# Designing a minibinder for 16S rRNA aminocarboxypropyltransferase

The target is 16S rRNA aminocarboxypropyltransferase from unclassified Thermoplasmatales, possibly a single domain of it.

Target sequence: MLDADDAIQKPRILFAYLGEDDPTKSTMLKLKRFGLAEKTGMKKISQTLSLTPFADVFVTPADSAIILERGISVIDGSWARIEGIRNLRMRFPRKLPLLVPANPVNFGKPGKLSSVEAIAAALYICGFRSSSTLVLSKFNWGMQFLKVNMEPLEEYSSCSSQEDVTKAESLFF

Starting binder sequence: MTEEEKEKALEEAKRLFQMLWDGKGDDDDDDNEEYDRKQPERWKKFFELLDLFKKNGVEFDYDVVKI

Predicted structure:
């Protein structure tokens, strides 16, 4: 049961789980075990703000209203499987500007964020900083993600247009 | 692949995708654990069909489900 303070301005976090060989490595299944994310089907994912590397539109702070109204989601699966369904239509697809992952699998490889890092970055950019920090707190490397990306995240969170995001990205990458 | 094989594969992929689309997306329905247990195999079969389509130049139409 969430207390009353947690229910206010706390966006829903959803994911579709594609079924990987090792579910213990899924950051979203870990969040689900903590009650911080909901596993759901593709129909509901399509109606949320959906993070996908194949989107044409960057997340900006203007997306906060969509996230509050409908939730934010990610498709949790291998790169190959996510790419295999890249033509699947979503109502509000968004991509992230470049950031540096802190997870041990892709440490230091810009653009190779884990699902929780992607969710936390979008939440941070859209002003849901408590939610961003909370989901990252469940991972040993989670707070390092915010530390290494502090400057770009603050710059992205000040953007009001797609051009602003492109300019901000070029300052760091 | 023959036209008959293509047609059968597309019908099966459509069937699987509809199940994956409708699946465990409903928070208000019952115990989603049974659907969760079956979903990895449905995804596996669906991706096997997508790989087959890629190898044979066949396009899968995601508009078979309602948005």
């Amino acid at each position: 049961m969430l207390d009353a303070d947690d229910a206010i301005q706390k966006p829903r976090i959803l994911f579709a789980y594609l079924g990987e060989d090792d579910p213990t490595k899924s950051t979203m299944l870990k969040l689900k075990r903590f009650g911080l994310a909901e596993k759901t089907g593709m129909k509901k994912i399509s109606q949320t703000l959906s993070l996908t590397p194949f989107a044409d539109v960057f997340v900006t702070p203007a997306d906060s209203a969509i996230i509050l109204e409908r939730g934010i989601s990610v498709i949790d699966g291998s790169w190959a499987r996510i790419e295999g369904i890249r033509n699947l239509r979503m109502r509000f697809p968004r991509k992230l500007p470049l950031l540096v992952p802190a997870n041990p699998v892709n440490f230091g490889k810009p653009g190779k964020l884990s699902s929780v890092e992607a969710i936390a970055a979008a939440l941070y950019i859209c002003g849901f900083r408590s939610s961003s920090t909370l989901v990252l707190s469940k991972f040993n490397w989670g707070m390092q993600f915010l530390k290494v990306n502090m400057e770009p995240l603050e710059e992205y969170s000040s953007c009001s247009s797609q051009e602003d995001v492109t300019k901000a990205e070029s300052l760091f990458f | 692949m023959t036209e008959e094989e293509k047609e059968k594969a597309l019908e099966e992929a459509k069937r699987l995708f509809q199940m994956l689309w409708d699946g465990k997306g409903d928070d208000d329905d019952d115990d989603n654990e049974e659907y969760d247990r079956k979903q990895p195999e449905r995804w596996k079969k669906f991706f096997e069909l997508l790989d087959l389509f890629k190898k044979n130049g066949v396009e899968f139409d995601y508009d078979v489900v309602k948005i």

Every structure and outcome here is a computer prediction, not a laboratory measurement.

## Trial 1

Can the binder's Tyr62→Phe variant out-bind the starting design, our first reference?

Result: Yes, it is predicted to, and it becomes the reference. In a binder loop, Tyr62 hydrogen-bonds to the backbone of target Gly84 and packs against Ile85, Asn87 and Leu88. Phenylalanine lacks the hydroxyl and keeps only the Ile85 contact. Fewer contacts hardly explain a gain, though a wholly nonpolar ring may suit that hydrophobic neighbor.

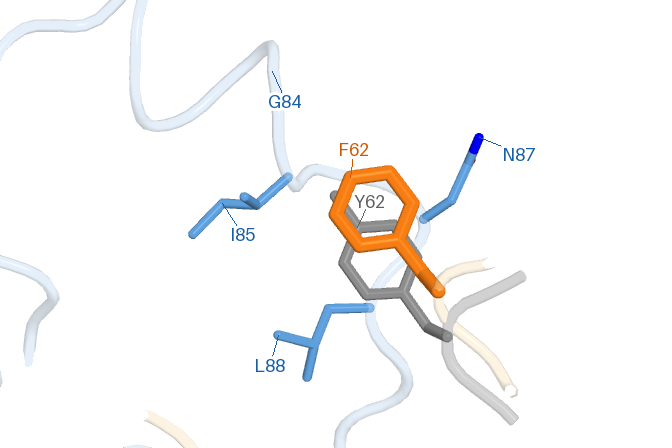
Tyr62→Phe, with the old side chain gray, the new one orange, and target Gly84, Ile85, Asn87 and Leu88 blue. Here and below, any dashes link polar atoms that lie close in one sampled model; the description keeps to bonds found in a majority of the models.

## Trial 2

Is predicted binding worse or better with Glu11→Ala + Ile67→Val?

Result: Better, and both substitutions carry forward. Position 11, in the binder's first helix, has no lasting target contact either way. At the binder's C-terminus, Val67 grazes target Lys43, where isoleucine made no stable contact. So small a change explains little, and neither substitution can be credited alone.

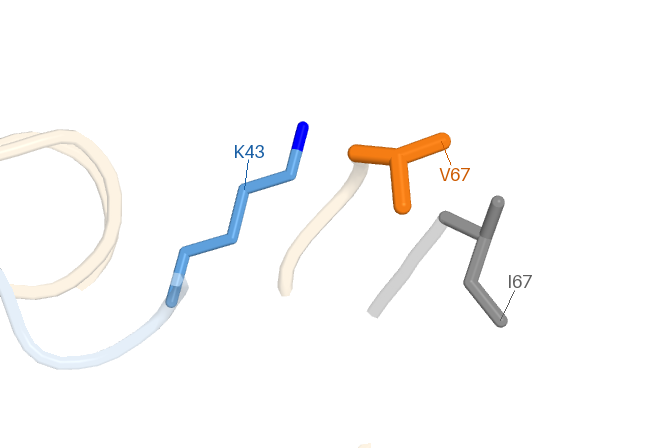
Ile67→Val near target Lys43, with the old binder overlaid on the new pose.

## Trial 3

How would Gly23→Leu + Trp43→Val change the binder's engagement with the target?

Result: It weakens predicted engagement, so the reference stays. Leu23, in a binder loop, packs against target Thr40 and Gly41 and forms a backbone hydrogen bond with Gly41, which glycine only brushed. In the second helix, Trp43 covers target Leu18, Met42 and Ile85, whereas valine meets Leu18 and Arg81. Binder Trp21 also loses its backbone bond to target Met42. Removing the large ring may outweigh the loop's gains, but the effects cannot be separated.

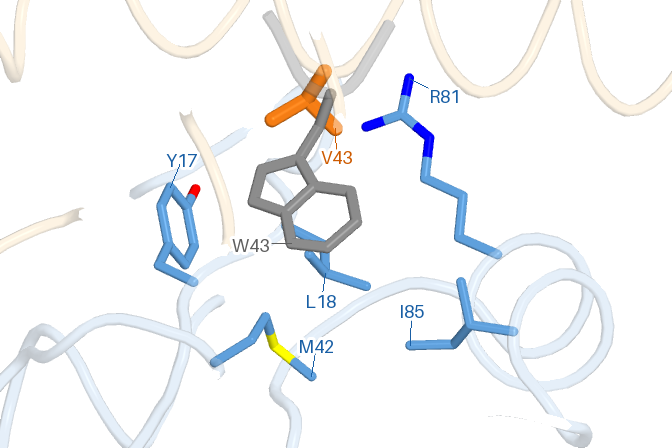
Trp43→Val beside target Tyr17, Leu18, Met42, Arg81 and Ile85.

## Trial 4

Would dropping Gln39→Glu from the panel mean missing a better binder?

Result: Yes, keep it; it is predicted to bind better and becomes the reference. Gln39, in the binder's second helix, has no consistent partner, while glutamate forms a salt bridge with the target's Lys39. This charge pairing plausibly outweighs the packing lost by binder Asp36 and Pro40.

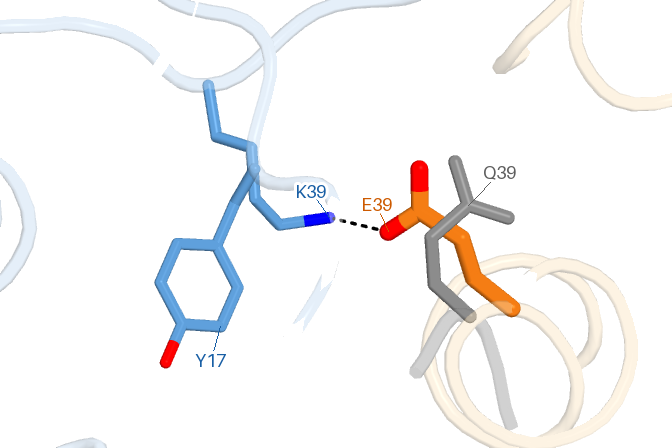
Gln39→Glu with target Tyr17 and Lys39.

## Trial 5

Can the Phe46→His variant out-bind the reference?

Result: No, it falls short in the prediction and is set aside. Phe46, in the binder's second helix, lightly touches target Ile85, and the more polar histidine loses that contact. Even the edge of this hydrophobic patch may prefer a nonpolar side chain.

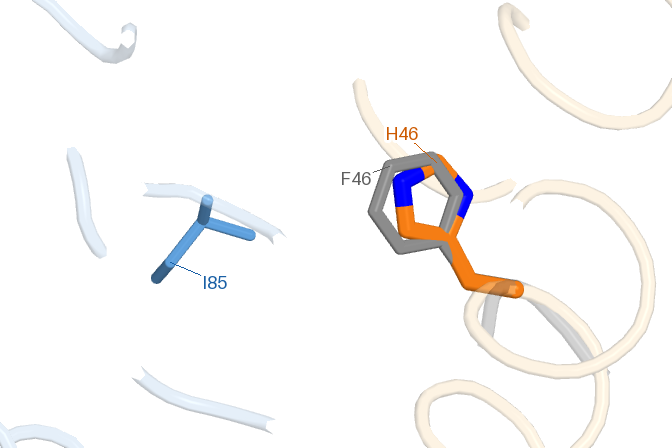
Phe46→His near target Ile85.

## Trial 6

Is modelled binding worse or better with Lys24→Pro + Asp29→Ser?

Result: Better, and the pair joins the reference. In a binder loop, Lys24 skims target Lys39, whereas proline settles against target Thr40. Proline may stiffen the loop, and it removes a positive charge near another. Position 29, in the second helix, makes no regular contact, but a contribution from serine cannot be excluded.

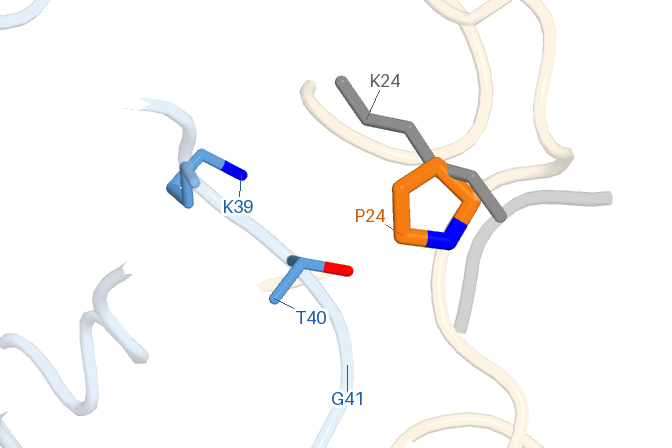
Lys24→Pro beside target Lys39, Thr40 and Gly41.

## Trial 7

How would Asp30→Ile change engagement with the target?

Result: It leaves predicted engagement about the same and is not adopted. Neither side chain at this position in the binder's second helix holds a target contact, which probably explains why trading charge for hydrophobic bulk matters so little.

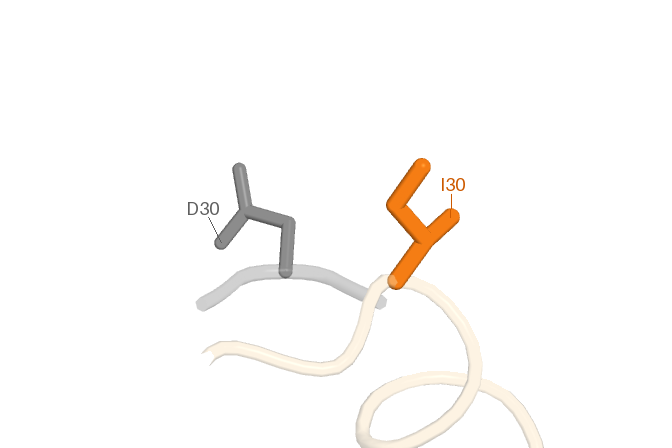
Asp30→Ile, with the old binder overlaid on the new pose and no target residue close enough to draw.

## Trial 8

Would skipping Ala9→Gly + Asp30→Ile mean overlooking a better binder?

Result: No, it is expected to bind about as well as the reference, which stays. Both binder positions remain off the interface. Glycine generally destabilizes helices, but placing it in the first helix brings no evident penalty here.

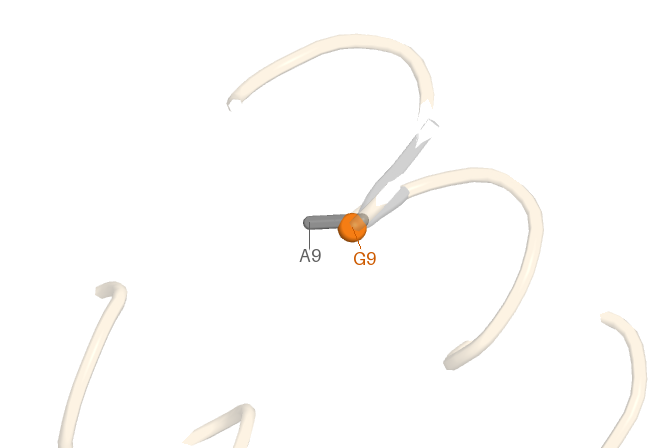
Ala9→Gly, with no target residue close enough to draw.

## Trial 9

Can the Val64→Phe variant out-bind the reference?

Result: Yes, according to the prediction, and it takes over as the reference. Neither residue at this binder loop position has a persistent target contact. Elsewhere, binder Phe17 gains packing with target Met42, and binder Val67 with target Arg89 and Met90, while binder Phe62 loses a contact with target Asn87. The benefit seems indirect, perhaps through repositioning of the binder's tail.

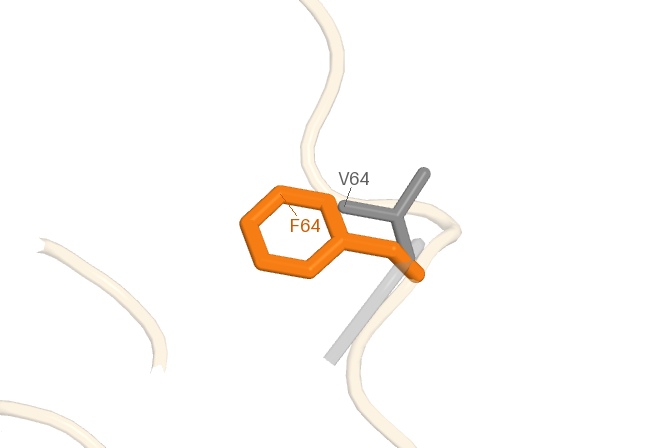
Val64→Phe, with no target residue near enough to show.

## Trial 10

Is predicted binding worse or better with Asp36→Pro?

Result: Worse, so Asp36 stays. This aspartate in the binder's second helix forms a salt bridge with target Lys39. Proline has no charge, makes no lasting contact and may distort the helix. Binder Phe17 also comes away from target Met42, suggesting that the disturbance spreads.

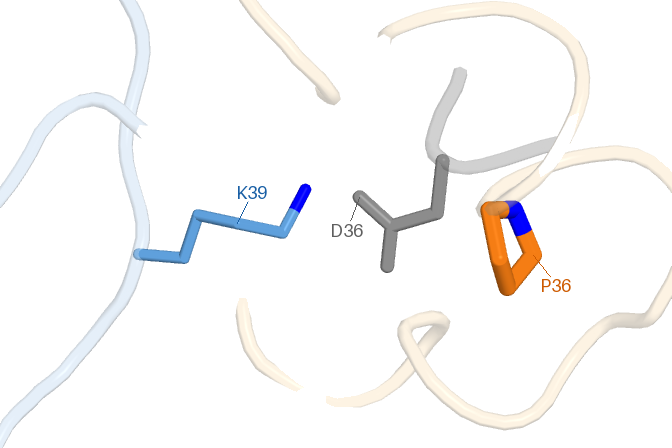
Asp36→Pro near target Lys39.

## Trial 11

How would Glu39→Asp change engagement with the target?

Result: It weakens modelled engagement, and glutamate is retained. Aspartate preserves the salt bridge with target Lys39, and binder Asp26 even gains one with target Lys44, so the contacts do not explain the decline. Glutamate's longer reach or greater helix preference may matter in addition to its charge.

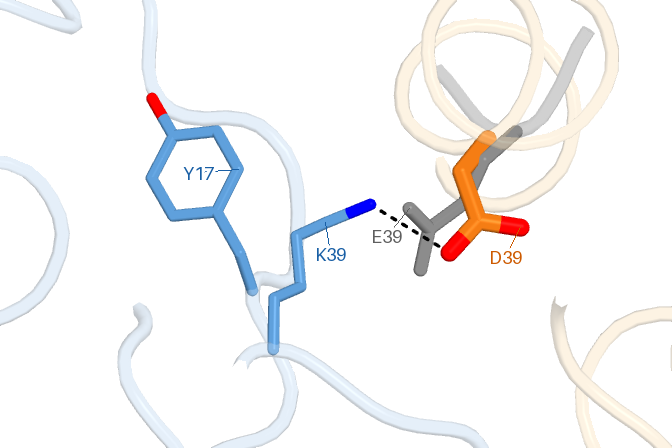
Glu39→Asp with target Tyr17 and Lys39.

## Trial 12

Would leaving out Leu20→Tyr + Phe47→Leu mean missing a better binder?

Result: No, drop it; predicted binding declines sharply. In the binder's first helix, Tyr20 keeps leucine's backbone hydrogen bond with target Met42 and adds packing against target Leu18. In the second, Phe47 spans target Leu18, Arg81 and Ile85, but leucine reaches only Arg81. Binder Trp43 shifts toward target Arg81 and Ile85, giving up Met42 and its hydrogen bond to Tyr17. Either the lost ring or crowding by tyrosine could be responsible.

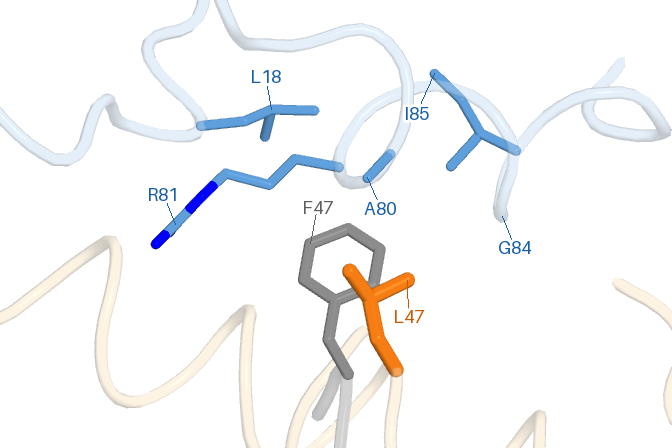
Phe47→Leu among target Leu18, Arg81, Gly84 and Ile85.

## Trial 13

Can the Tyr35→Glu + Phe47→Arg variant out-bind the reference?

Result: No, it is predicted to fall far short and is discarded. In the binder's second helix, Glu35 loses tyrosine's faint contacts with target Lys39 and Gly41. Arg47 abandons phenylalanine's partners, packing against target Glu20 and Ile82 and forming a salt bridge with Glu20, but it lies near the like-charged Arg81. The pose shifts, and binder Phe17 and Trp21 lose packing. The new bridge apparently cannot compensate, though the blame may be shared.

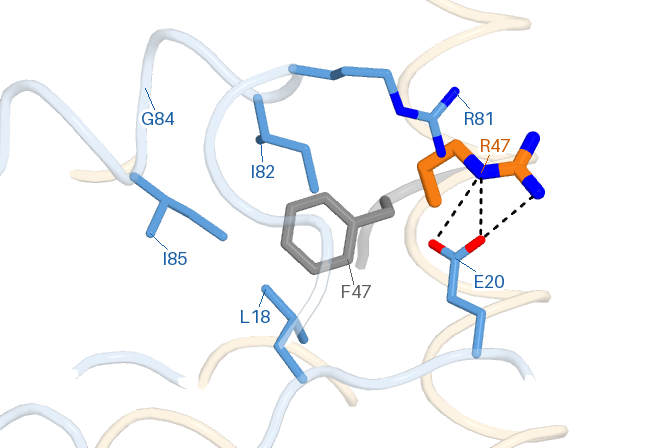
Phe47→Arg among target Leu18, Glu20, Arg81, Ile82 and Ile85.

## Trial 14

Is computed binding worse or better with Phe17→Ile + Phe62→Pro?

Result: Much worse, so both phenylalanines stay. In the binder's first helix, Phe17 bridges target Met42 and Leu88, while the loop's Phe62 now rests on target Ile85 and Leu88. Each replacement keeps only Leu88, and binder Val67 lets go of target Arg89, Met90 and Arg91. The smaller side chains probably cover this surface too sparsely, although their separate costs are unknown.

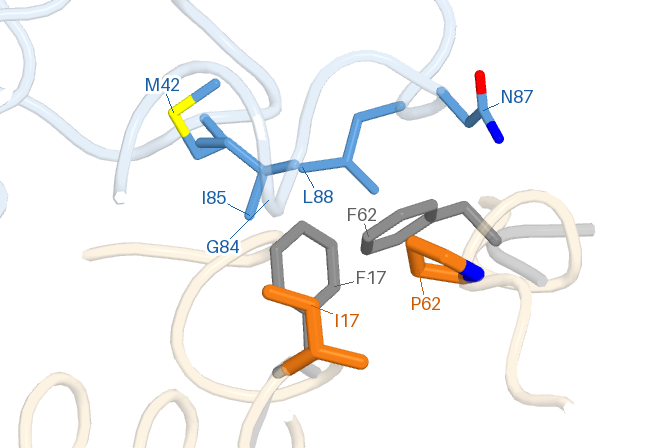
Phe17→Ile + Phe62→Pro with target Met42, Ile85 and Leu88.

## Trial 15

How would Asp26→Glu change engagement with the target?

Result: It leaves predicted engagement essentially unchanged, and the reference stands. The substitution lengthens a binder loop side chain while keeping its charge, and neither version finds a regular partner on the target.

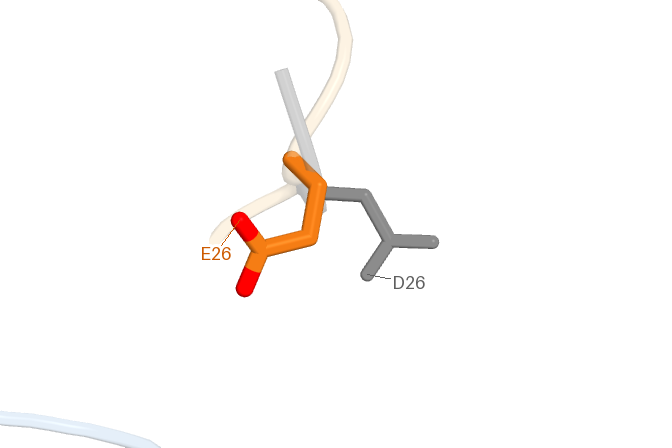
Asp26→Glu, with no target residue close enough to draw.

## Trial 16

Would omitting Phe47→Ile + Leu50→Asp mean passing over a better binder?

Result: No, drop it; modelled binding falls steeply. Both positions lie in the binder's second helix. Ile47 keeps target Arg81 and Ile85 and adds Gly84, but loses Leu18. Asp50, like leucine, only brushes target Gly84, yet brings a charge close to a hydrophobic patch. Binder Phe17 and Trp21 lose packing, and new polar contacts from binder Asp36 and Glu39 do not make up the difference. Either substitution could drive the decline.

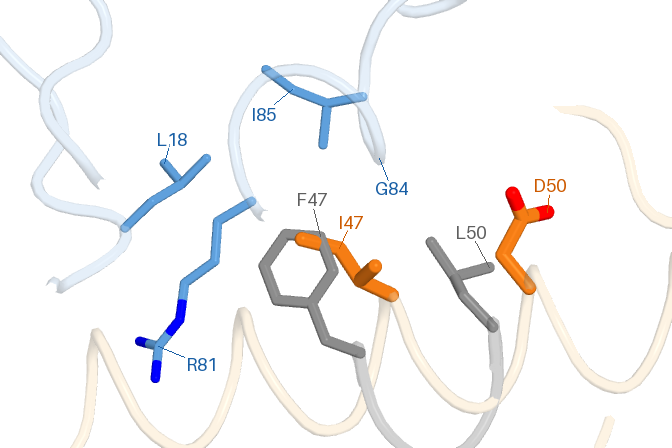
Phe47→Ile + Leu50→Asp beside target Leu18, Arg81, Gly84 and Ile85.

## Trial 17

Can the Phe17→Arg variant out-bind the reference?

Result: No, its predicted binding is far weaker, and Phe17 remains. Arginine loses the ring's packing against target Met42 and Leu88 and finds no substitute. Binder Trp21 also loses target Leu88, and binder Val67 loses target Arg89 and Met90. This lone substitution suggests that Phe17 both covers a nonpolar site and supports other contacts.

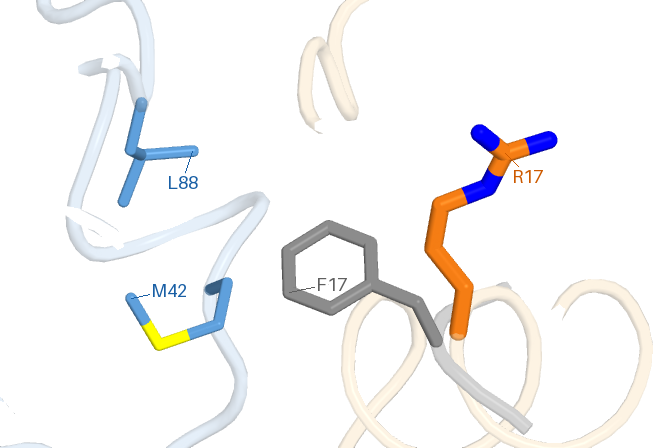
Phe17→Arg near target Met42 and Leu88.

## Trial 18

Is predicted binding worse or better with Glu39→Arg?

Result: Far worse, so the reference keeps glutamate. Arginine packs against target Lys39 and hydrogen-bonds to the backbone of target Thr40, but the salt bridge is gone. Binder Phe17 and Pro24 lose target Met42 and Thr40, respectively. Replacing an opposite charge with a like one beside the lysine is the probable cause.

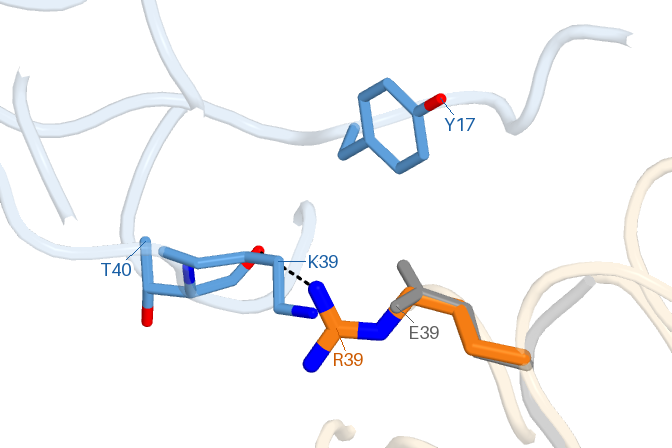
Glu39→Arg with target Tyr17, Lys39 and Thr40.

## Trial 19

How would Trp21→Leu + Phe62→Tyr change engagement with the target?

Result: It greatly weakens predicted engagement and is not kept. Trp21, in the binder's first helix, packs against target Met42, Lys43, Ser46 and Leu88. Leucine retains Met42 and Lys43, with backbone hydrogen bonds to both, but misses Ser46 and Leu88. Tyr62 restores the bond to target Gly84 and packing with Asn87. Losing tryptophan's broad surface probably hurts, but tyrosine also fared worse than phenylalanine in trial 1, so both may contribute.

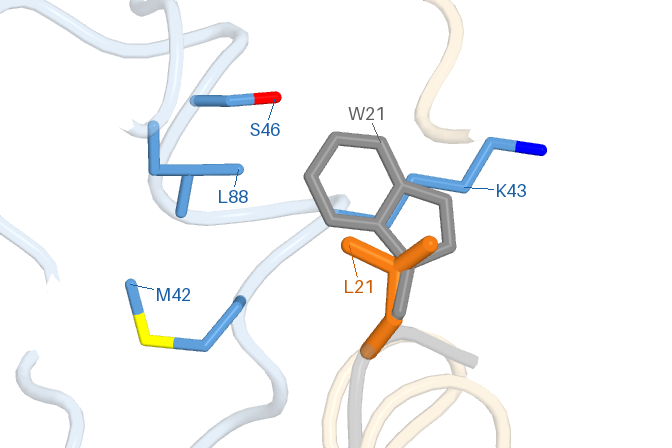
Trp21→Leu beside target Met42, Lys43, Ser46 and Leu88.

## What this target wants from a binder

The best design overall comes from trial 9 and carries Glu11→Ala + Lys24→Pro + Asp29→Ser + Gln39→Glu + Tyr62→Phe + Val64→Phe + Ile67→Val. It is predicted to bind far better than the starting design, with a confidently modelled interface.

Final binder sequence: MTEEEKEKALAEAKRLFQMLWDGPGDDDSDDNEEYDRKEPERWKKFFELLDLFKKNGVEFDFDFVKV

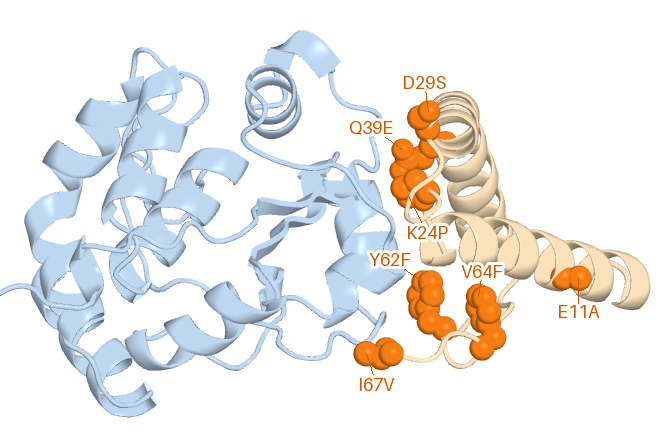
The final complex, with the target pale blue, the binder pale orange and side chains that differ from the start as orange spheres.

The predictions favor large aromatic side chains over the target's Leu18, Met42, Ile85 and Leu88. Binder Phe17 and Trp21 cover Met42 and Leu88, Trp43 covers Leu18 and Met42, Phe47 covers Leu18 and Ile85, and Phe62 covers Ile85 and Leu88. Single substitutions support Phe17, Phe62 and the peripheral Phe46; the case for Trp21, Trp43 and Phe47 rests on paired changes.

They also favor negative charge facing target Lys39, supplied by binder Asp36 and Glu39, with glutamate preferred to aspartate at 39. Backbone hydrogen bonds link binder Leu20 and Trp21 to target Met42 and Lys43. Binder Pro24 rests on target Thr40 and Val67 on target Arg89 through Arg91, while Phe64 appears to help indirectly.

The predictions disfavor shrinking the interface aromatics or replacing them with charged residues, putting proline at binder position 36, and placing a positive charge at binder position 39. In these models, an extra hydrogen bond or salt bridge does not rescue a design that gives up its aromatic packing.